The target is a DUF6314 domain-containing protein from Rhodovibrio: MPVYDLCAFFVGRWAIVREIEDRRAGVRHVMRGSGTFALPSGDPAGLLYDETVTWRPAGQEMTGTRRYRIANLAGARAEVLFDDGRPFHALDLSAGTCAVHHDCPPDVYDGLYRVLDTDRFTVRWAVTGPRKDSVLMTTFKREP

The starting binder is a nanobody, numbered sequentially along its chain: EVQLVESGGGLVQAGGSLRLSCVASGIPVRDHLMAWYRQPPGNERDWVATIVREITKYADSVKGRFTVSRDNAKNTLYLQMNSLEPEDTATYYCWDRANKIWGQGTLVTVSS

Backbone model:
Amino acid sequence: MPVYDLCAFFVGRWAIVREIEDRRAGVRHVMRGSGTFALPSGDPAGLLYDETVTWRPAGQEMTGTRRYRIANLAGARAEVLFDDGRPFHALDLSAGTCAVHHDCPPDVYDGLYRVLDTDRFTVRWAVTGPRKDSVLMTTFKREP
Amino acid sequence: EVQLVESGGGLVQAGGSLRLSCVASGIPVRDHLMAWYRQPPGNERDWVATIVREITKYADSVKGRFTVSRDNAKNTLYLQMNSLEPEDTATYYCWDRANKIWGQGTLVTVSS
């Protein structure tokens, strides 16, 4: 589904299910939690993304957090940055999908965004490198 | 082809109220970040309020006095302005962030 206003699409709270296939270790994990795209105070120039997920490797609960900045919002386009402001990737959802790429030597991150409907999108990351071979499939479902 | 048309401005005494409207065409306001800005005489445009989905945000100077809302069936954005002060005197504009489109503005004058 095409998106014409990224800010309006992303803003709010999302339930997360993330499936990780670690092909190097031969294991699978399922993470569950929430992600929030928040408007900062003042003139809304961008969004702040915060997520918290949990999973149980070997029966012990683990917690993960992640933060990104969504900057330079212009219609269907934006720049996704790490928390410290370094570039992560560009984003354009005008077609409802976007292939993205990030080099983090020695690793390579290949991503695909897919908007399913007004309230659901997925992000798939393939991470490959000398010590990494994994696929992360995250499903976002909008919470009321 | 996107157009925003503001209305509801006028002369009002301090302490009074006004409701501004912004009728949109070419976009569904329900799916867009919409905002109100104002330009006091001889000054820059200042952000007033933002509405996106169910989220509203306000400049500190208007918090508690102004309320932004919309009617999706009428494709119309509103700004309810209460407890008006002379410092609220400005031309008020609505804005569609996605297309970077401004309305032509509506003048609000608050007299003491």

The site consists mostly of target loops, including Asp5, Val11, the stretch from Leu39 to Ala45, Leu73, Thr118 and Asp119, along with helical Cys7 and Ala8 and the strand residue Arg142. All structures and outcomes here are computed, so every statement about binding is a prediction from a modeled interface. Each mutant is made from, and compared with, the best design so far, called the baseline.

Is binding lost with Asp31 to Glu, Val52 to Thr and Arg53 to Gln in the nanobody? Yes, predicted binding declines sharply, and no reliable complex emerges. Asp31 in CDR1 only grazes the target, but in CDR2, Val52 rests on target Ala8 and Val11, and Arg53 on target Val11 and Arg142. Making that patch more polar may be costly, though the three effects cannot be separated.

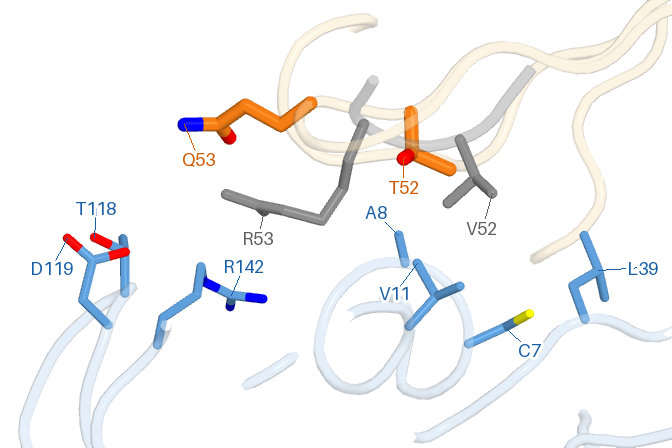
Val52 to Thr and Arg53 to Gln near target Ala8, Val11 and Arg142, with old side chains gray, new ones orange and target residues blue. These views use one predicted model apiece and draw its polar contacts as dashes; a bond that most other predictions lack is treated as absent in the text.

If only gains in binding count, does Leu33 to Phe with Lys57 to Leu qualify? It qualifies; predicted binding goes up, and this mutant becomes the baseline. In CDR1, Phe33 keeps the backbone hydrogen bond to target Asp5 and the contact with Cys7, and also reaches Pro44. In CDR2, Leu57 stays against target Leu39 and adds Gly42. Both plausibly improve nonpolar packing, but neither is tested alone.

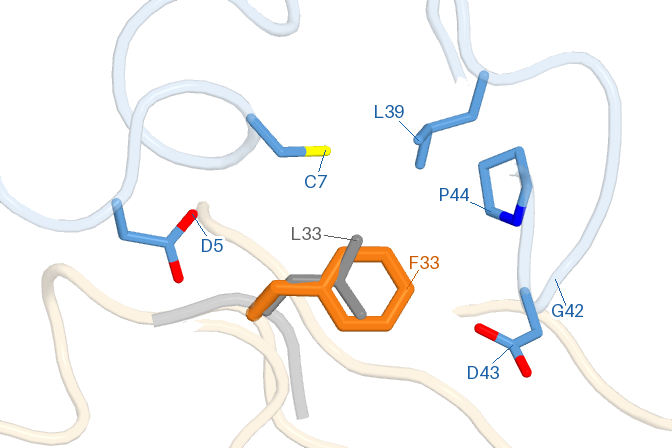
Leu33 to Phe beside target Asp5, Cys7 and Pro44.

Suppose Val52 to Tyr and Leu57 to Tyr are introduced. What happens to binding? It is predicted to decrease steeply, leaving the docking uncertain. The baseline's compact side chains fit against target Ala8 and Val11, and Leu39 and Gly42, respectively. Two bulky rings may not fit there.

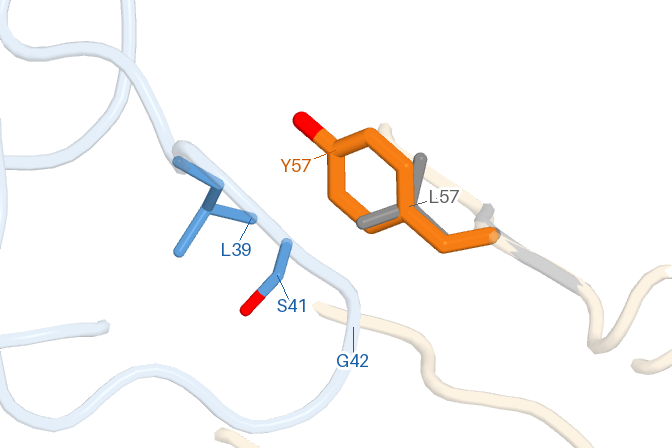
Leu57 to Tyr, overlaid on the baseline pose, near target Leu39, Ser41 and Gly42.

Is binding lost with Arg53 to Asn? Yes, predicted binding falls a long way, and the binder cannot be placed with confidence. In this baseline Arg53 lies against target Ala8, Val11 and Arg142 and forms a salt bridge with Asp119. Asparagine has neither the reach nor the charge, which apparently outweighs any relief of repulsion from target Arg142.

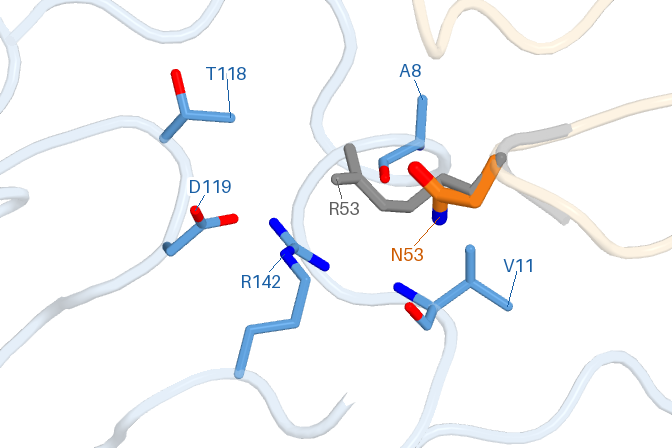
Arg53 to Asn, overlaid on the baseline pose, near target Val11, Asp119 and Arg142.

With room only for improvements, does Arg97 to Phe make the cut? It doesn't; predicted binding goes far down. Arg97 in CDR3 forms a salt bridge with target Asp43 and hydrogen bonds to the backbones of Pro44 and Leu73. Phenylalanine merely leans on Pro44, and binder His32 also loses touch with target Asp5. This spot seems to need a positive hydrogen bond donor.

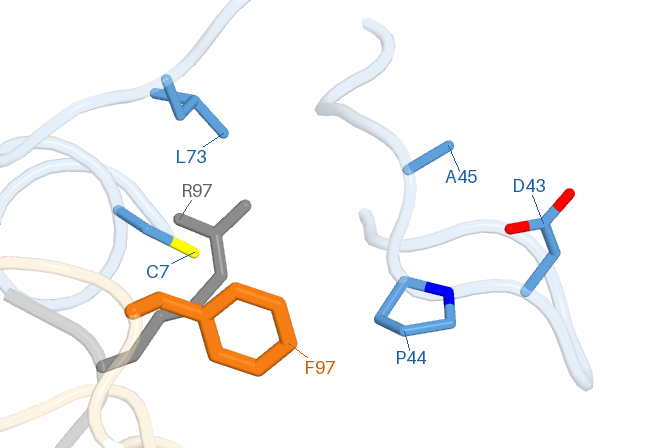
Arg97 to Phe beside target Asp43, Pro44 and Leu73.

What happens with Asp31 to Val, Val52 to Ile and Leu57 to Glu? Predicted binding decreases greatly, with no dependable structure. Asp31 has little contact to lose, but isoleucine could crowd target Ala8 and Val11, and glutamate puts a charge where leucine meets nonpolar target Leu39.

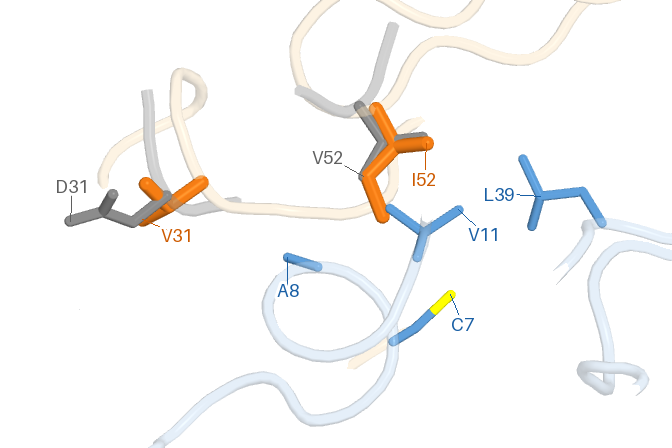
Val52 to Ile and Asp31 to Val, with target Cys7, Ala8, Val11 and Leu39.

Is binding lost with Asp31 to Phe? No, the prediction is a gain, and the substitution joins the baseline. Aspartate only brushes target Asp5 and Ala8, whereas the ring settles against target Thr118. The benefit probably comes from this new packing, perhaps helped by removing a negative charge near target Asp5.

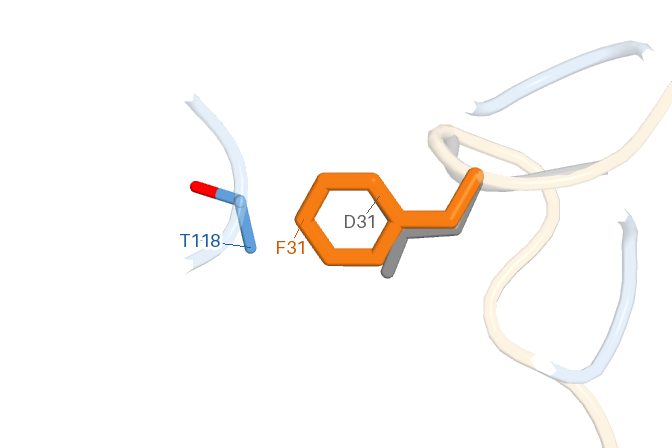
Asp31 to Phe beside target Thr118.

Does a mutant with Phe31 to Met, Thr50 to Asn and Arg97 to Tyr qualify as an improvement? It doesn't; predicted binding drops heavily, and the pose is unresolved. It removes the ring on target Thr118, the CDR2 threonine that hydrogen bonds to the backbone of target Gly42, and the charge paired with target Asp43. Losing that charge is a likely contributor, given the Phe97 result.

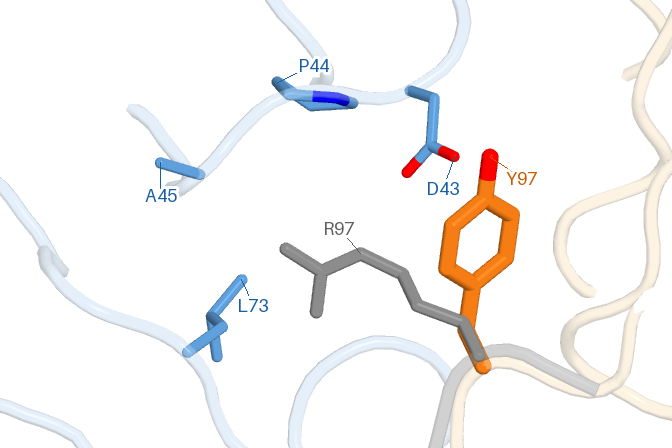
Arg97 to Tyr, overlaid on the baseline pose, near target Asp43, Pro44 and Leu73.

Suppose we introduce Phe33 to Ile and Arg97 to Ile. How does binding respond? A large decrease is predicted, without a trustworthy complex. Phe33 covers target Cys7 and Asp43 in this baseline, and the smaller, branched isoleucine may do so poorly. At position 97, isoleucine can supply neither the salt bridge nor the side-chain hydrogen bonds.

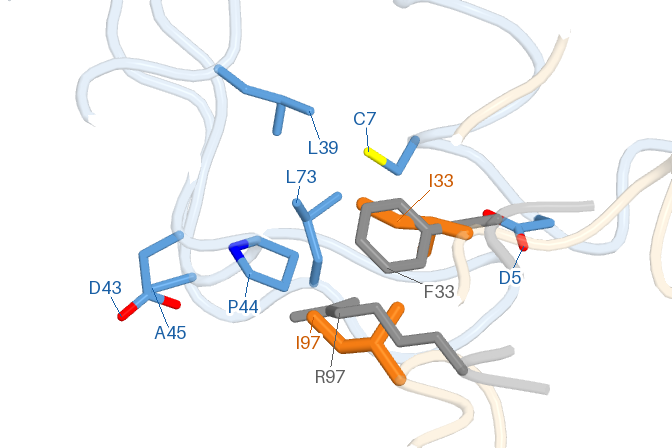
Phe33 to Ile and Arg97 to Ile near target Cys7, Asp43 and Pro44.

Is binding lost with Phe31 to Tyr and Arg53 to Gly? Yes, predicted binding declines severely, and the model finds no convincing placement. Tyrosine only adds a hydroxyl to the ring on target Thr118. Glycine removes the whole side chain of Arg53, which here touches target Val11 and hydrogen bonds to the backbone of Ala8, making it the likelier cause.

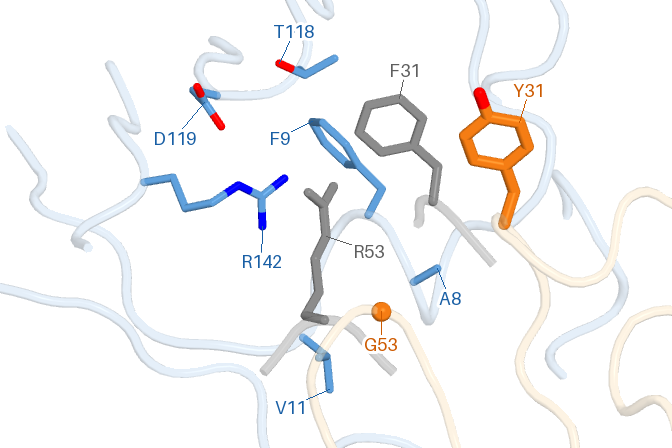
Arg53 to Gly and Phe31 to Tyr near target Ala8, Val11 and Thr118.

If a mutant must improve binding to be kept, does one with Phe31 to Ile, Phe33 to Leu and Leu57 to Ile pass? It doesn't; predicted binding is far lower. Ile31 still meets target Thr118, but Leu33 loses the backbone hydrogen bond to target Asp5 and only skims Cys7, while Ile57 shifts from target Leu39 to Ser41. Binder Tyr37 also loses its hydrogen bond to target Asp43. Despite some new contacts elsewhere, the binder seems less well seated.

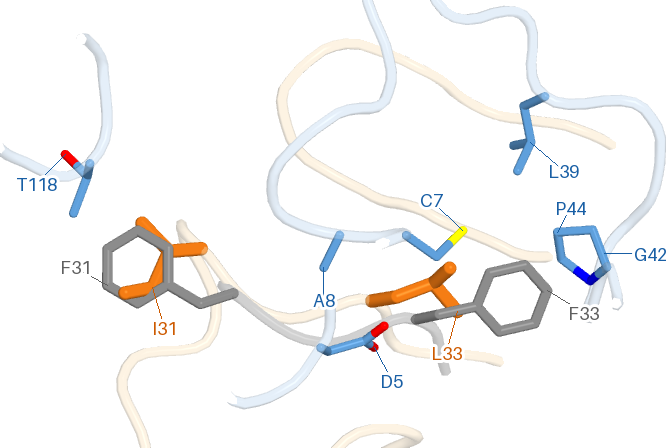
Phe33 to Leu and Phe31 to Ile near target Asp5, Cys7 and Thr118.

What do Phe33 to Ile and Arg97 to Phe do to binding? It decreases markedly in the prediction, and the binder's position is left in doubt. The ring against target Cys7 and the salt bridge to target Asp43 are both removed. Phe97 alone is already damaging in an earlier baseline, so this says little about Ile33.

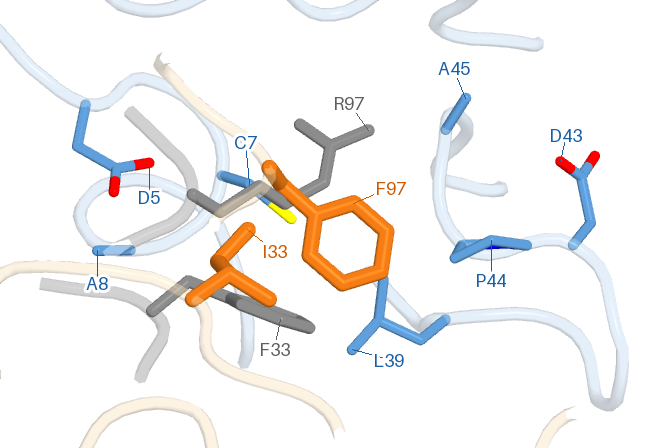
Phe33 to Ile and Arg97 to Phe near target Cys7, Asp43 and Pro44.

Is binding lost with Phe33 to Ser and Arg97 to Lys? Yes, predicted binding declines. Serine keeps the backbone hydrogen bond to target Asp5 and adds another to that residue, but gives up the packing on Cys7 and Asp43. Lysine retains the salt bridge to target Asp43 and the bond to Pro44, losing the one to Leu73. The extra polar contact apparently cannot offset these losses.

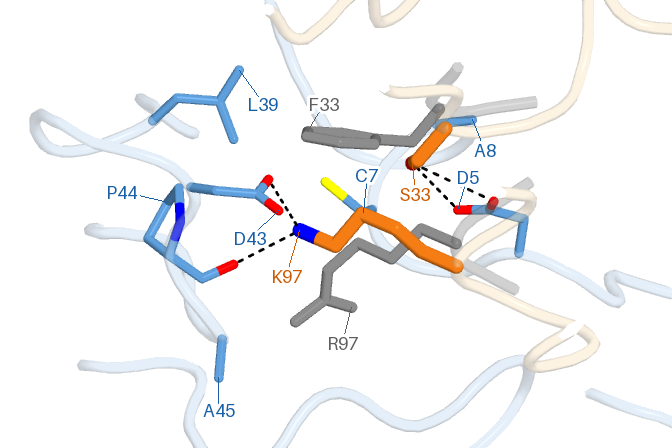
Phe33 to Ser and Arg97 to Lys near target Asp5, Cys7, Asp43 and Pro44.

Do Phe31 to Tyr, Arg53 to Lys and Leu57 to Ser together qualify as a gain? They don't; predicted binding goes down substantially, with no credible docking. Lysine keeps the charge but may not reproduce arginine's hydrogen bond to target Ala8, and serine offers target Leu39 little to pack against. Tyr31 again accompanies a change at position 53, so its own effect is unknown.

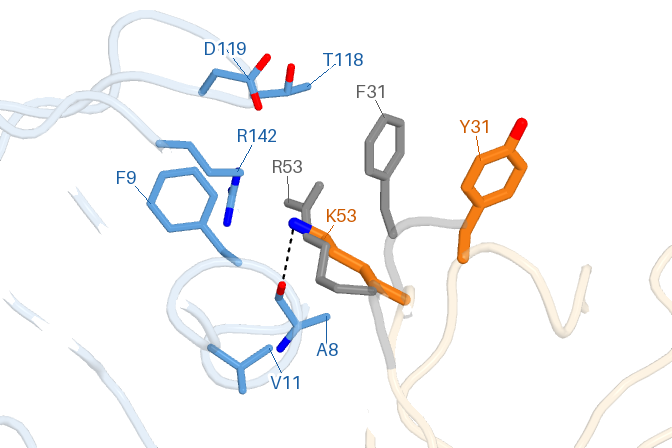
Arg53 to Lys and Phe31 to Tyr near target Ala8, Val11 and Thr118.

Suppose we make Phe31 to Trp, His32 to Phe and Arg97 to Lys. What happens to binding? Predicted binding increases, and all three enter the baseline. In CDR1, Trp31 stays on target Thr118 and Phe32 on target Asp5. Lys97 keeps the links to target Asp43 and Pro44, and trades the bond to Leu73 for contact with Cys7. Binder Asp96 also no longer sits close to the like-charged target Asp5. No single substitution can take the credit, but lysine's success here suggests that Ser33 was the main liability in the earlier Lys97 mutant.

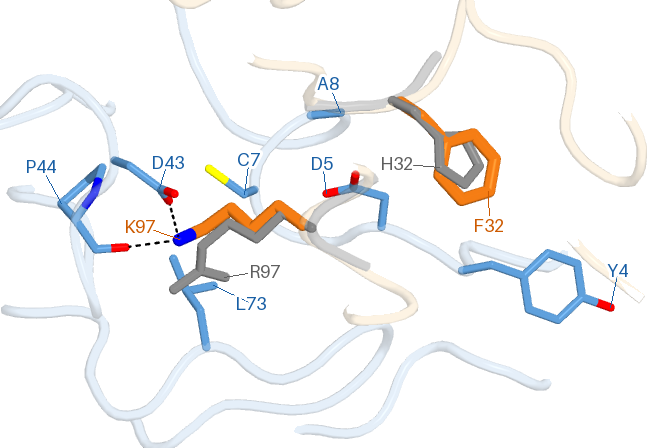
Arg97 to Lys and His32 to Phe near target Asp5, Cys7, Asp43 and Pro44.

That mutant is the best design overall, predicted to bind far better than the start through a confidently modeled interface. It carries Trp31, Phe32, Phe33, Leu57 and Lys97: EVQLVESGGGLVQAGGSLRLSCVASGIPVRWFFMAWYRQPPGNERDWVATIVREITLYADSVKGRFTVSRDNAKNTLYLQMNSLEPEDTATYYCWDKANKIWGQGTLVTVSS

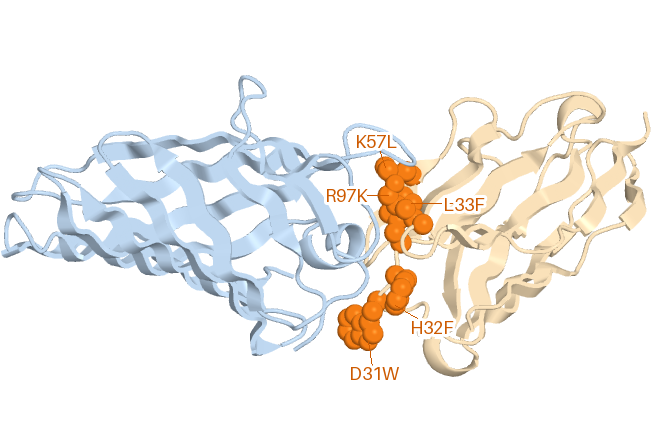
The final complex, with the target pale blue, the binder pale orange and side chains that differ from the start as orange spheres.

Against this target, the predictions favor an aromatic CDR1: phenylalanine or tryptophan at binder position 31 on target Thr118, and phenylalanine at 33 over target Cys7 and Pro44, with its backbone bonded to Asp5. Position 97 suits arginine or lysine paired with target Asp43, which also accepts hydrogen bonds from binder Tyr37 and Trp95 in the final model. In CDR2, the predictions favor Arg53 and Val52 at target Ala8 and Val11, and Leu57 on target Leu39.

They argue against uncharged residues at 97, replacing Arg53 and shrinking Phe33. Bulkier or more polar residues at 52 and 57 also look unfavorable, although the evidence for positions 33, 52 and 57 comes only from combined substitutions.